Target, a bacterial DUF6855 domain-containing protein: MIQKLYTPSKRKTFHFGFSLDDEFITITTEKGYEHQYLKRALEDLYLWLWEEKQGGWVFLGSTGEENTPQPETVEAWARAKENPIGGFYGITAGRKGRFSSYIPSILEFQGFAEIENKSQNIRMRALSA

Starting design, an 85-residue minibinder: MTLEELERMLAELRRRLDAIERRLEAARGRLGPEYERFMKRLERLQSILAFVAYAANGRYSESSARFAERLGKLIDRFEEIVERQ

Predicted starting complex, target first:
Amino acid sequence: MIQKLYTPSKRKTFHFGFSLDDEFITITTEKGYEHQYLKRALEDLYLWLWEEKQGGWVFLGSTGEENTPQPETVEAWARAKENPIGGFYGITAGRKGRFSSYIPSILEFQGFAEIENKSQNIRMRALSA
Amino acid sequence: MTLEELERMLAELRRRLDAIERRLEAARGRLGPEYERFMKRLERLQSILAFVAYAANGRYSESSARFAERLGKLIDRFEEIVERQ
């Protein structure tokens, strides 16, 4: 099943789907670029937002893999040594970053997170099921 | 592990959370201000369980099994805490 979503900024769209083995999320951007992330990122992010952030707001901090993300952002967590997989959830060579441009929108679409879009400071929090 | 086994695991996790809820409700007077803290933690675990069930979507996957096992460990720790109150 393929779904079309807006990025958290609402400036762009992307399509996402799950791999046949249910282990990866494939993102296709408007320009046709493909990113892949480990599917477990959805569970791991949701747990982190609840267990470590207590359901509080967390800034997204999206940036490419070549840039250092701001501390304490979703982007920083998604590539941190301390996260459950010990590194980047993104697995596409040269496109391992920008996790927080896509994955938060998927959690929001699923009904498990809320994204607040202020022009420069996009943030998210876990929602109760 | 099979889909049936995963579904049984999720059902057991639900029963454990329900039991914790009843225990907290029965202990509300004794717990005082701590009651709300425990109920908030219970709500988080219930939400995680709902998410695991949603993510499984009636299908077995290793990802869903690993997630259910992690939730089970969180519940183990919470049961321990509640039992010591």

The site lay mainly along a target helix, where Lys39, Arg40, Glu43, Asp44 and Glu51 flanked nonpolar Leu42, Tyr46, Leu47 and Trp50. Target Leu107, Gln110 and Phe112 adjoined this surface. The starting binder met it chiefly through Arg44, Ser47, Ile48, Phe51 and Tyr54 of helix 2 and Phe67, Arg70 and Leu74 of helix 3. All structures and binding changes described here were predicted computationally, not observed.

The first mutant modeled, I48R+S61A, appeared to impair binding and could not be placed reliably. Binder Ile48 in helix 2 had rested against target Leu47 and Trp50, whereas loop residue Ser61 had no persistent partner. A charge on that nonpolar patch was the likelier problem, although the mutations were not separated.

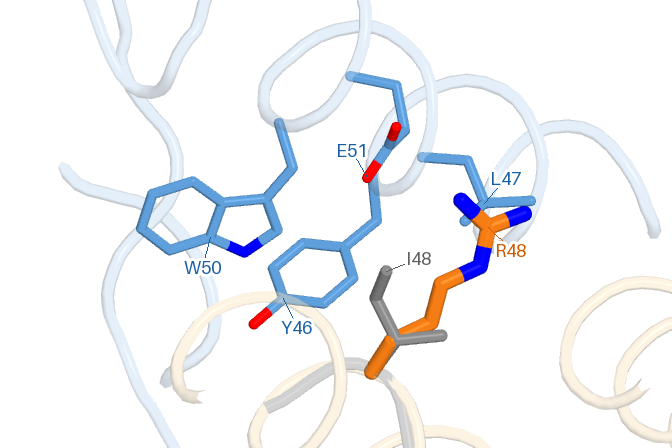
I48R laid onto the parent pose near target Leu47 and Trp50, with the old side chain gray, the new one orange and target residues blue. Each close-up shows one of several predicted models, with close polar atoms joined by dashes; the text goes by what most predictions agree on, which may be fewer bonds.

For A55M versus the parent sequence, the predicted advantage went to the mutant. Binder Ala55 in helix 2 had made no lasting contact, but methionine reached target Leu42, probably covering nonpolar surface too distant for a methyl group. A55M was carried forward.

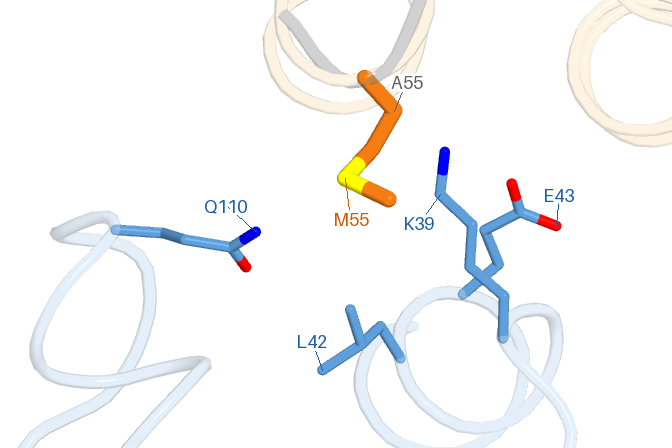
A55M beside target Lys39, Leu42, Glu43 and Gln110.

Predicted binding by M55L trailed far behind that of the parent sequence. Whereas binder Met55 had touched target Leu42, the leucine mutant yielded no dependable complex. Hydrophobicity alone was apparently insufficient; the position may suit a slender, flexible chain better than a branched one.

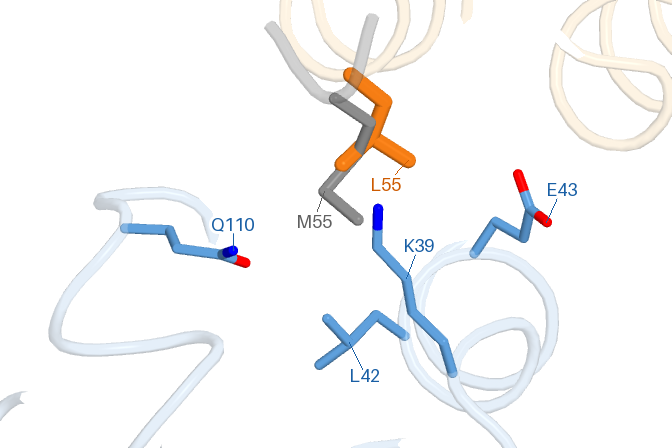
M55L beside target Lys39, Leu42, Glu43 and Gln110.

F51Y+Y54W+S63P+R70N produced much weaker computed binding, with an uncertain docking geometry. In the parent, binder Phe51 had sat among target Leu42, Glu43, Tyr46, Leu107 and Phe112, and binder Tyr54 against target Gln110 and Phe112. In helix 3, Ser63 had hydrogen-bonded to target Glu43 and Arg70 had paired with target Asp44. Proline and asparagine could have sacrificed those polar links, but no single mutation could be blamed.

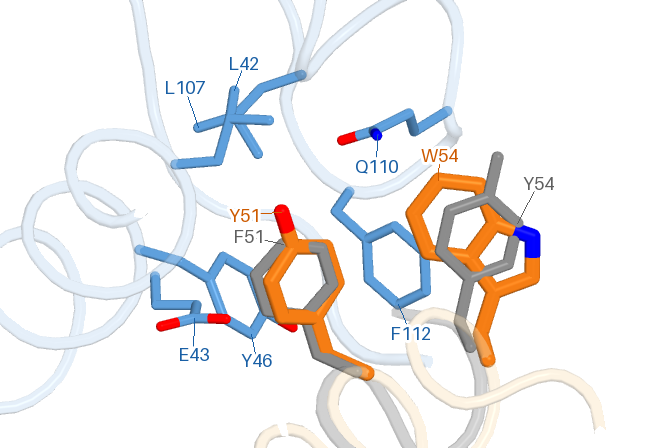
F51Y and Y54W laid onto the parent pose near target Tyr46, Gln110 and Phe112.

According to the calculations, F51Y alone greatly boosted binding. The binder's ring remained against target Leu42, Tyr46, Leu107 and Phe112, and now also contacted and hydrogen-bonded to target Gln110. Tyrosine seemed to suit a largely nonpolar pocket with a polar partner at its edge. The preceding loss therefore presumably involved the other mutations. F51Y joined the parent sequence.

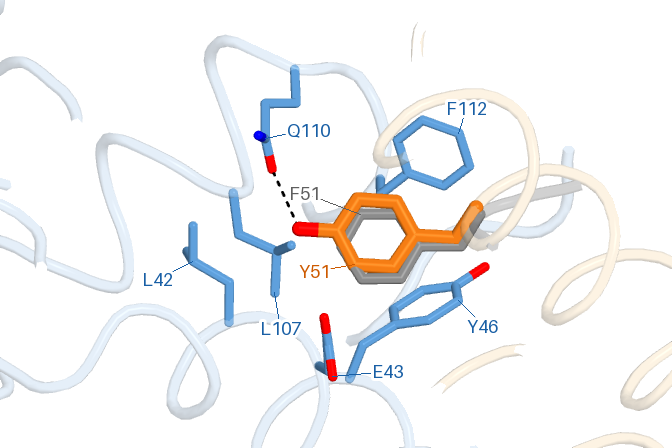
F51Y among target Leu42, Tyr46, Leu107, Gln110 and Phe112.

When F67A+K73R was modeled, it appeared to enhance binding. In helix 3, binder Ala67 kept the phenylalanine's contact with target Glu43 but lost that with Leu47, while neither residue at binder position 73 engaged the target consistently. Binder Tyr51 and Met55 gained contacts with target Glu43, and binder Ser63 with target Arg40. Removing the bulky ring may have let the helices settle closer, though its effect was not isolated. Both mutations were retained.

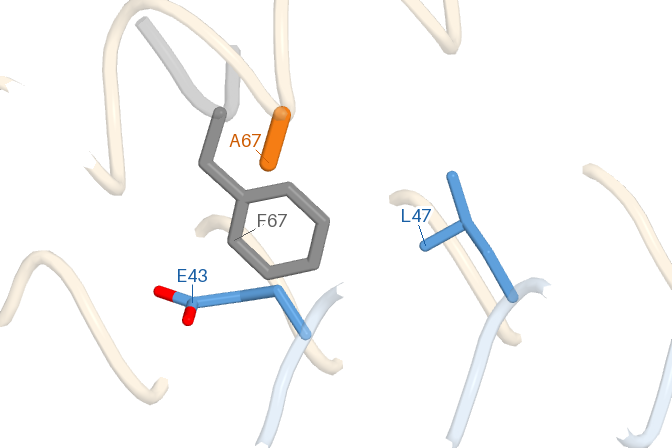
F67A beside target Glu43 and Leu47.

Between S63T+L74E and the parent sequence, the prediction strongly favored the parent, and the mutant's position was unresolved. Binder Ser63 had lain against target Arg40, and binder Leu74 against target Glu51. Glutamate at 74 would face a like charge, and β-branched threonine could crowd position 63; either might have contributed.

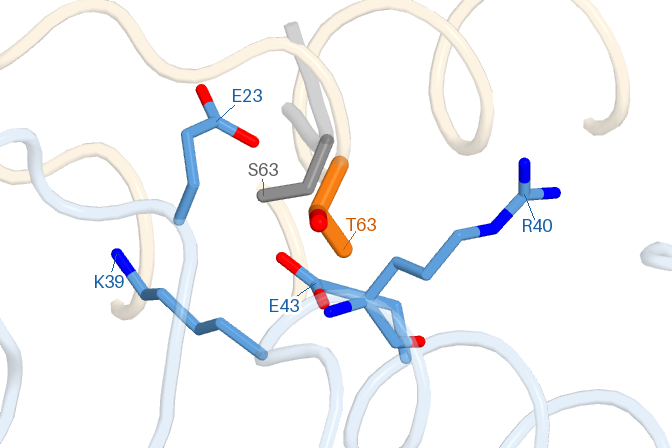
S63T laid onto the parent pose near target Lys39, Arg40 and Glu43.

Modeled binding by L3R+Y51F+S64T+R73K fell well short of the parent's. Binder Phe51 stayed in the pocket but lost target Gln110. Binder Thr64 only grazed target Lys39 and Glu43, and positions 3 and 73 remained without regular partners. The salt bridge from binder Arg41 to target Glu51 and the contact of binder Met55 with target Leu42 also disappeared. The missing hydroxyl plausibly accounted for part of the loss.

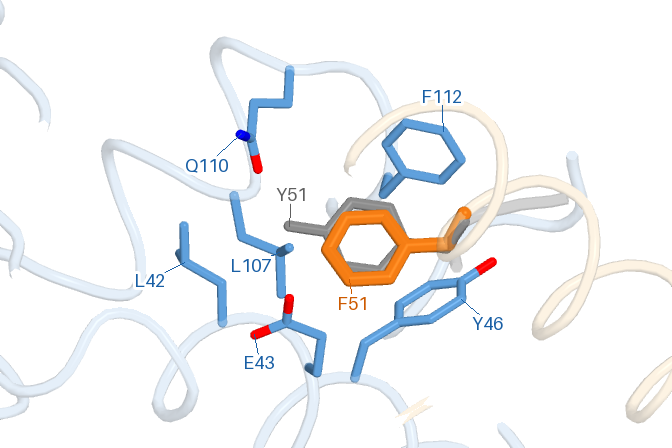
Y51F among target Leu42, Tyr46, Leu107, Gln110 and Phe112.

E83R left predicted binding essentially unaltered. Neither side chain at this position, near the end of binder helix 3, engaged the target, which probably explained why the charge reversal was tolerated. Binder Arg44 lost a contact with target Gln54 at no evident cost. The mutation was not kept.

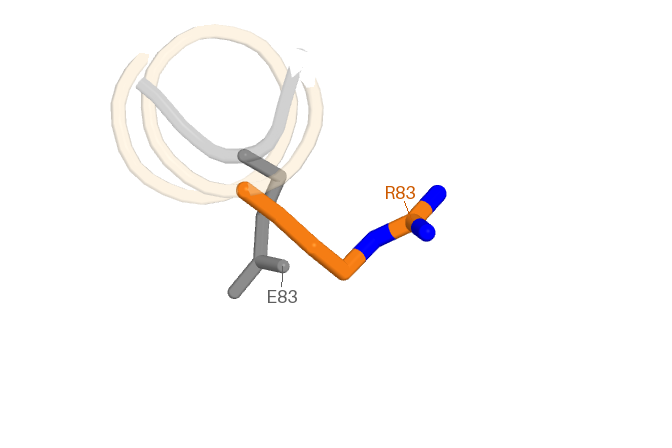
E83R, with no target residue near enough to be drawn.

In the model, E43L+S47L+E62Y+S63H severely compromised binding and left no trustworthy arrangement of the chains. In helix 2, binder Glu43 had brushed target Ser128, and binder Ser47 had contacted Ser128 and hydrogen-bonded to the target Ala129 backbone. Binder Glu62 had made a backbone hydrogen bond to target Glu23, and binder Ser63 had met target Arg40. Leucine could not supply Ser47's hydroxyl, and enlarging either serine risked crowding, but individual effects were unknown.

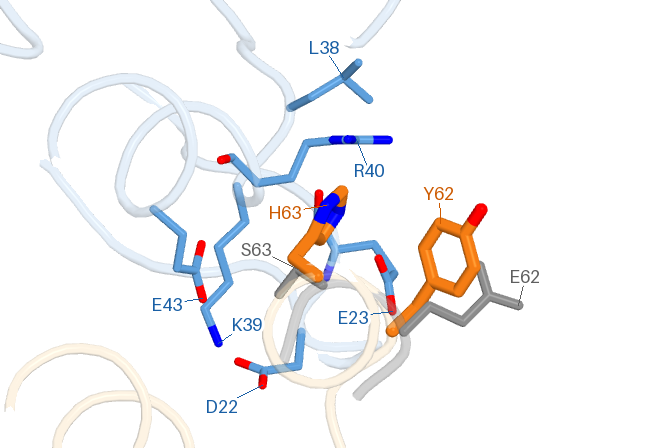
S63H and E62Y laid onto the parent pose near target Glu23, Lys39, Arg40 and Glu43.

Modeling of Y51R indicated greatly impaired binding, with no well-defined complex. Binder Tyr51 had combined aromatic packing among target Leu42, Tyr46, Leu107 and Phe112 with a hydrogen bond to Gln110. Arginine can also donate hydrogen bonds, but it lacks the ring and would probably be costly to bury there.

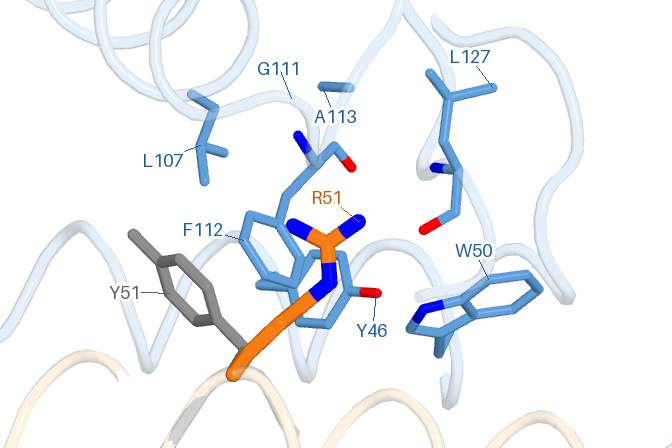
Y51R laid onto the parent pose near target Tyr46, Trp50, Leu107 and Phe112.

R66E+L74I versus the parent sequence was approximately a tie in predicted binding. In helix 3, binder Glu66 removed a like-charge pairing with target Arg40 but made only marginal contact with it. Binder Ile74 kept target Glu51 and added Leu47. Binder Arg70 gained target Pro84, while binder Ser47 lost its packing against target Ser128. These shifts may have offset one another, and neither mutation was adopted.

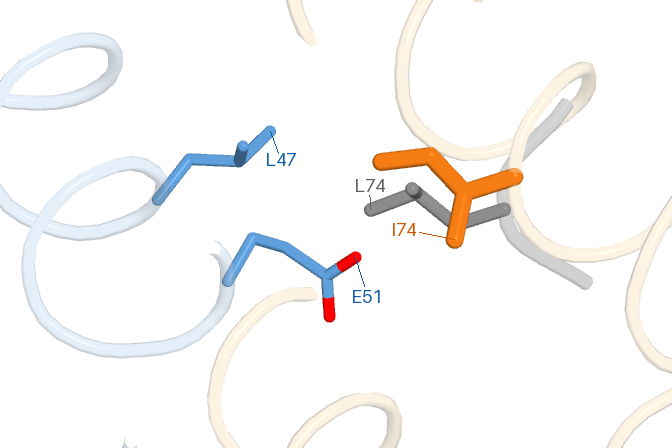
L74I beside target Leu47 and Glu51.

Computed binding by Y51F alone trailed that of the parent sequence. Binder Phe51 preserved the ring's other contacts but lost both the packing and the hydrogen bond with target Gln110. Binder Arg70 also ceased to lie near the like charge of target Arg40, evidently without compensating. This reversal supported a contribution from the tyrosine hydroxyl.

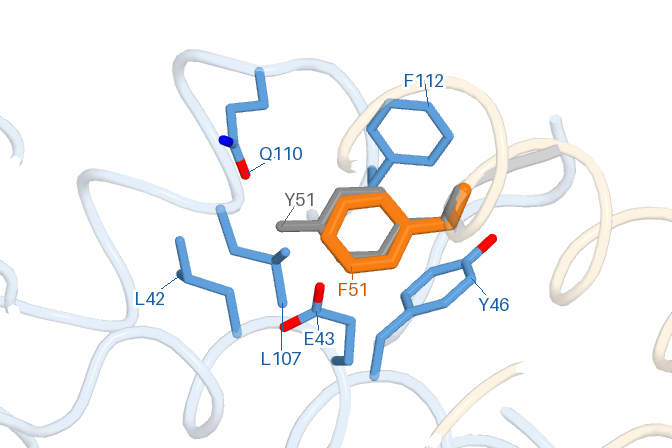
Y51F among target Leu42, Tyr46, Leu107, Gln110 and Phe112.

R41E+M55Q+R70Y+L74Q resulted in far weaker predicted binding. Binder Glu41 lost the arginine's salt bridge to target Glu51, and binder Gln74 also lost touch with that residue. Binder Gln55 gave up target Lys39 and Leu42 while hydrogen-bonding to Gln110. Binder Tyr70 traded the salt bridge with target Asp44 for a hydrogen bond to Glu51. Binder Arg44, Ser47 and Arg66 shed contacts as well. The new hydrogen bonds apparently could not replace the lost charge pairs and packing.

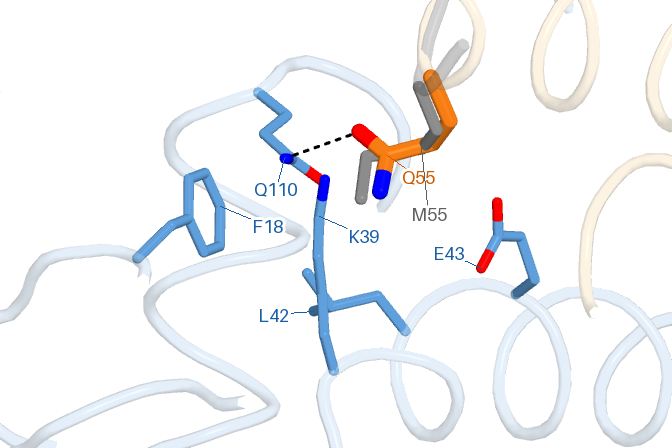
M55Q beside target Lys39, Leu42, Glu43 and Gln110.

The calculations suggested that R44F seriously compromised binding. In helix 2, binder Phe44 still lay against target Trp50 and Gln54, but the arginine's hydrogen bond to the Gln54 backbone was gone. The position seemed to need polar character as well as bulk, although that bond alone might not explain so large a loss.

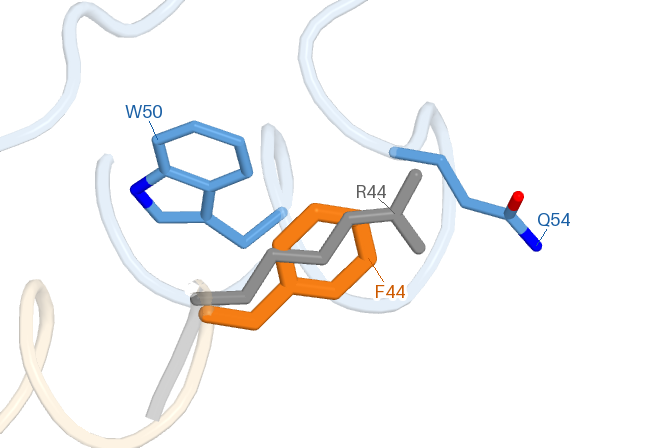
R44F beside target Trp50 and Gln54.

As modeled, Y51F+M55Q appeared to impair binding substantially. Binder Phe51 again lost target Gln110. Binder Gln55 hydrogen-bonded to that residue, formed a backbone hydrogen bond with target Lys39 and kept Leu42, but no longer rested against Glu43. Binder Arg41 and Arg44 lost contacts with target Glu51 and Gln54, respectively. Because the decline exceeded that for Y51F alone, glutamine was probably a poor substitute for methionine despite its hydrogen bonds.

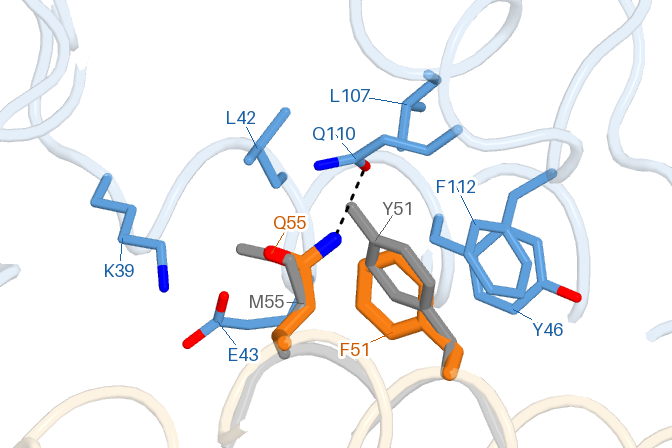
Y51F and M55Q near target Lys39, Leu42, Glu43 and Gln110.

For L45H+V52L+S64V+R66E against the parent sequence, the computed advantage lay with the mutant. In helix 2, binder His45 turned a glancing contact with target Glu51 into a hydrogen bond. Binder Leu52 and Val64, in place of smaller residues with little or no contact, both nestled against target Glu43. Binder Glu66 replaced the like-charge pairing with target Arg40 by a salt bridge. Binder Ser61 and Ser63 gained hydrogen bonds to target Lys39, and binder Ile48 reached target Glu51, while the Arg41 salt bridge and Met55's contact with target Lys39 were lost. Closer packing and complementary charge may both have helped, but R66E had earlier accompanied a tie, and no mutation could be credited individually. All four were retained.

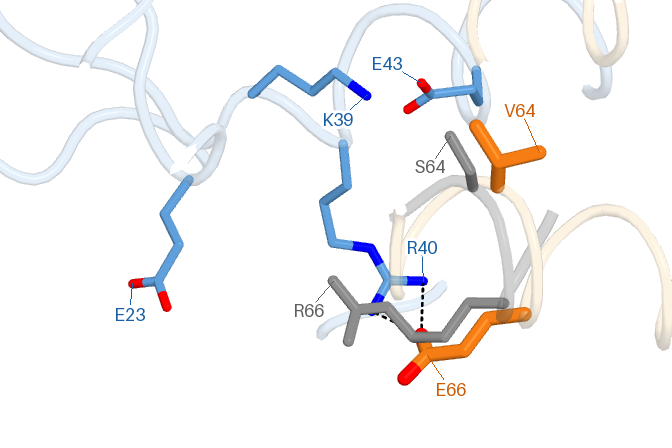
R66E and S64V near target Lys39, Arg40 and Glu43.

This mutant, carrying L45H+F51Y+V52L+A55M+S64V+R66E+F67A+K73R, was the best design overall. Its interface was modeled with confidence, and it was predicted to bind far better than the starting design.

Final sequence: MTLEELERMLAELRRRLDAIERRLEAARGRLGPEYERFMKRLERHQSILAYLAYMANGRYSESVAEAAERLGRLIDRFEEIVERQ

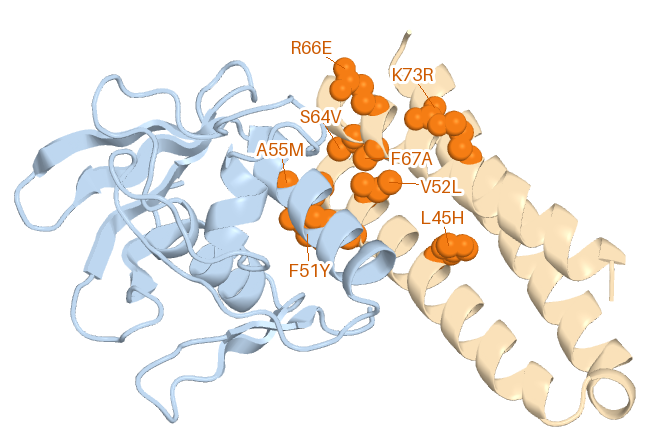
The final complex, with the target pale blue, the binder pale orange and side chains that differ from the start as orange spheres.

The predictions favored an interface centered on binder helix 2. Single mutations supported tyrosine at 51, with its ring in the target's Leu42/Tyr46/Leu107/Phe112 pocket and its hydroxyl available to Gln110; unbranched methionine at 55, against target Leu42; and arginine at 44, beside target Trp50 and Gln54. Less direct evidence supported nonpolar Ile48 over target Leu47 and Trp50, and small, polar Ser47 near the target's C terminus. Binder Tyr54 remained against target Gln110 and Phe112 in the final model.

Around this core, the favored combinations placed compact Ala67 and aliphatic Leu52 and Val64 around target Glu43. They also gave the target's charges suitable partners: binder Ser61 and Ser63 for Lys39, Glu66 for Arg40, Arg70 for Asp44 and His45 for Glu51. The models argued against arginine or phenylalanine at binder position 51, leucine and probably glutamine at 55, and phenylalanine at 44. Charge at 48, polar or acidic residues at 74, and replacement of Ser47, Ser63 or Arg70 were also disfavored, although only in combination with other mutations.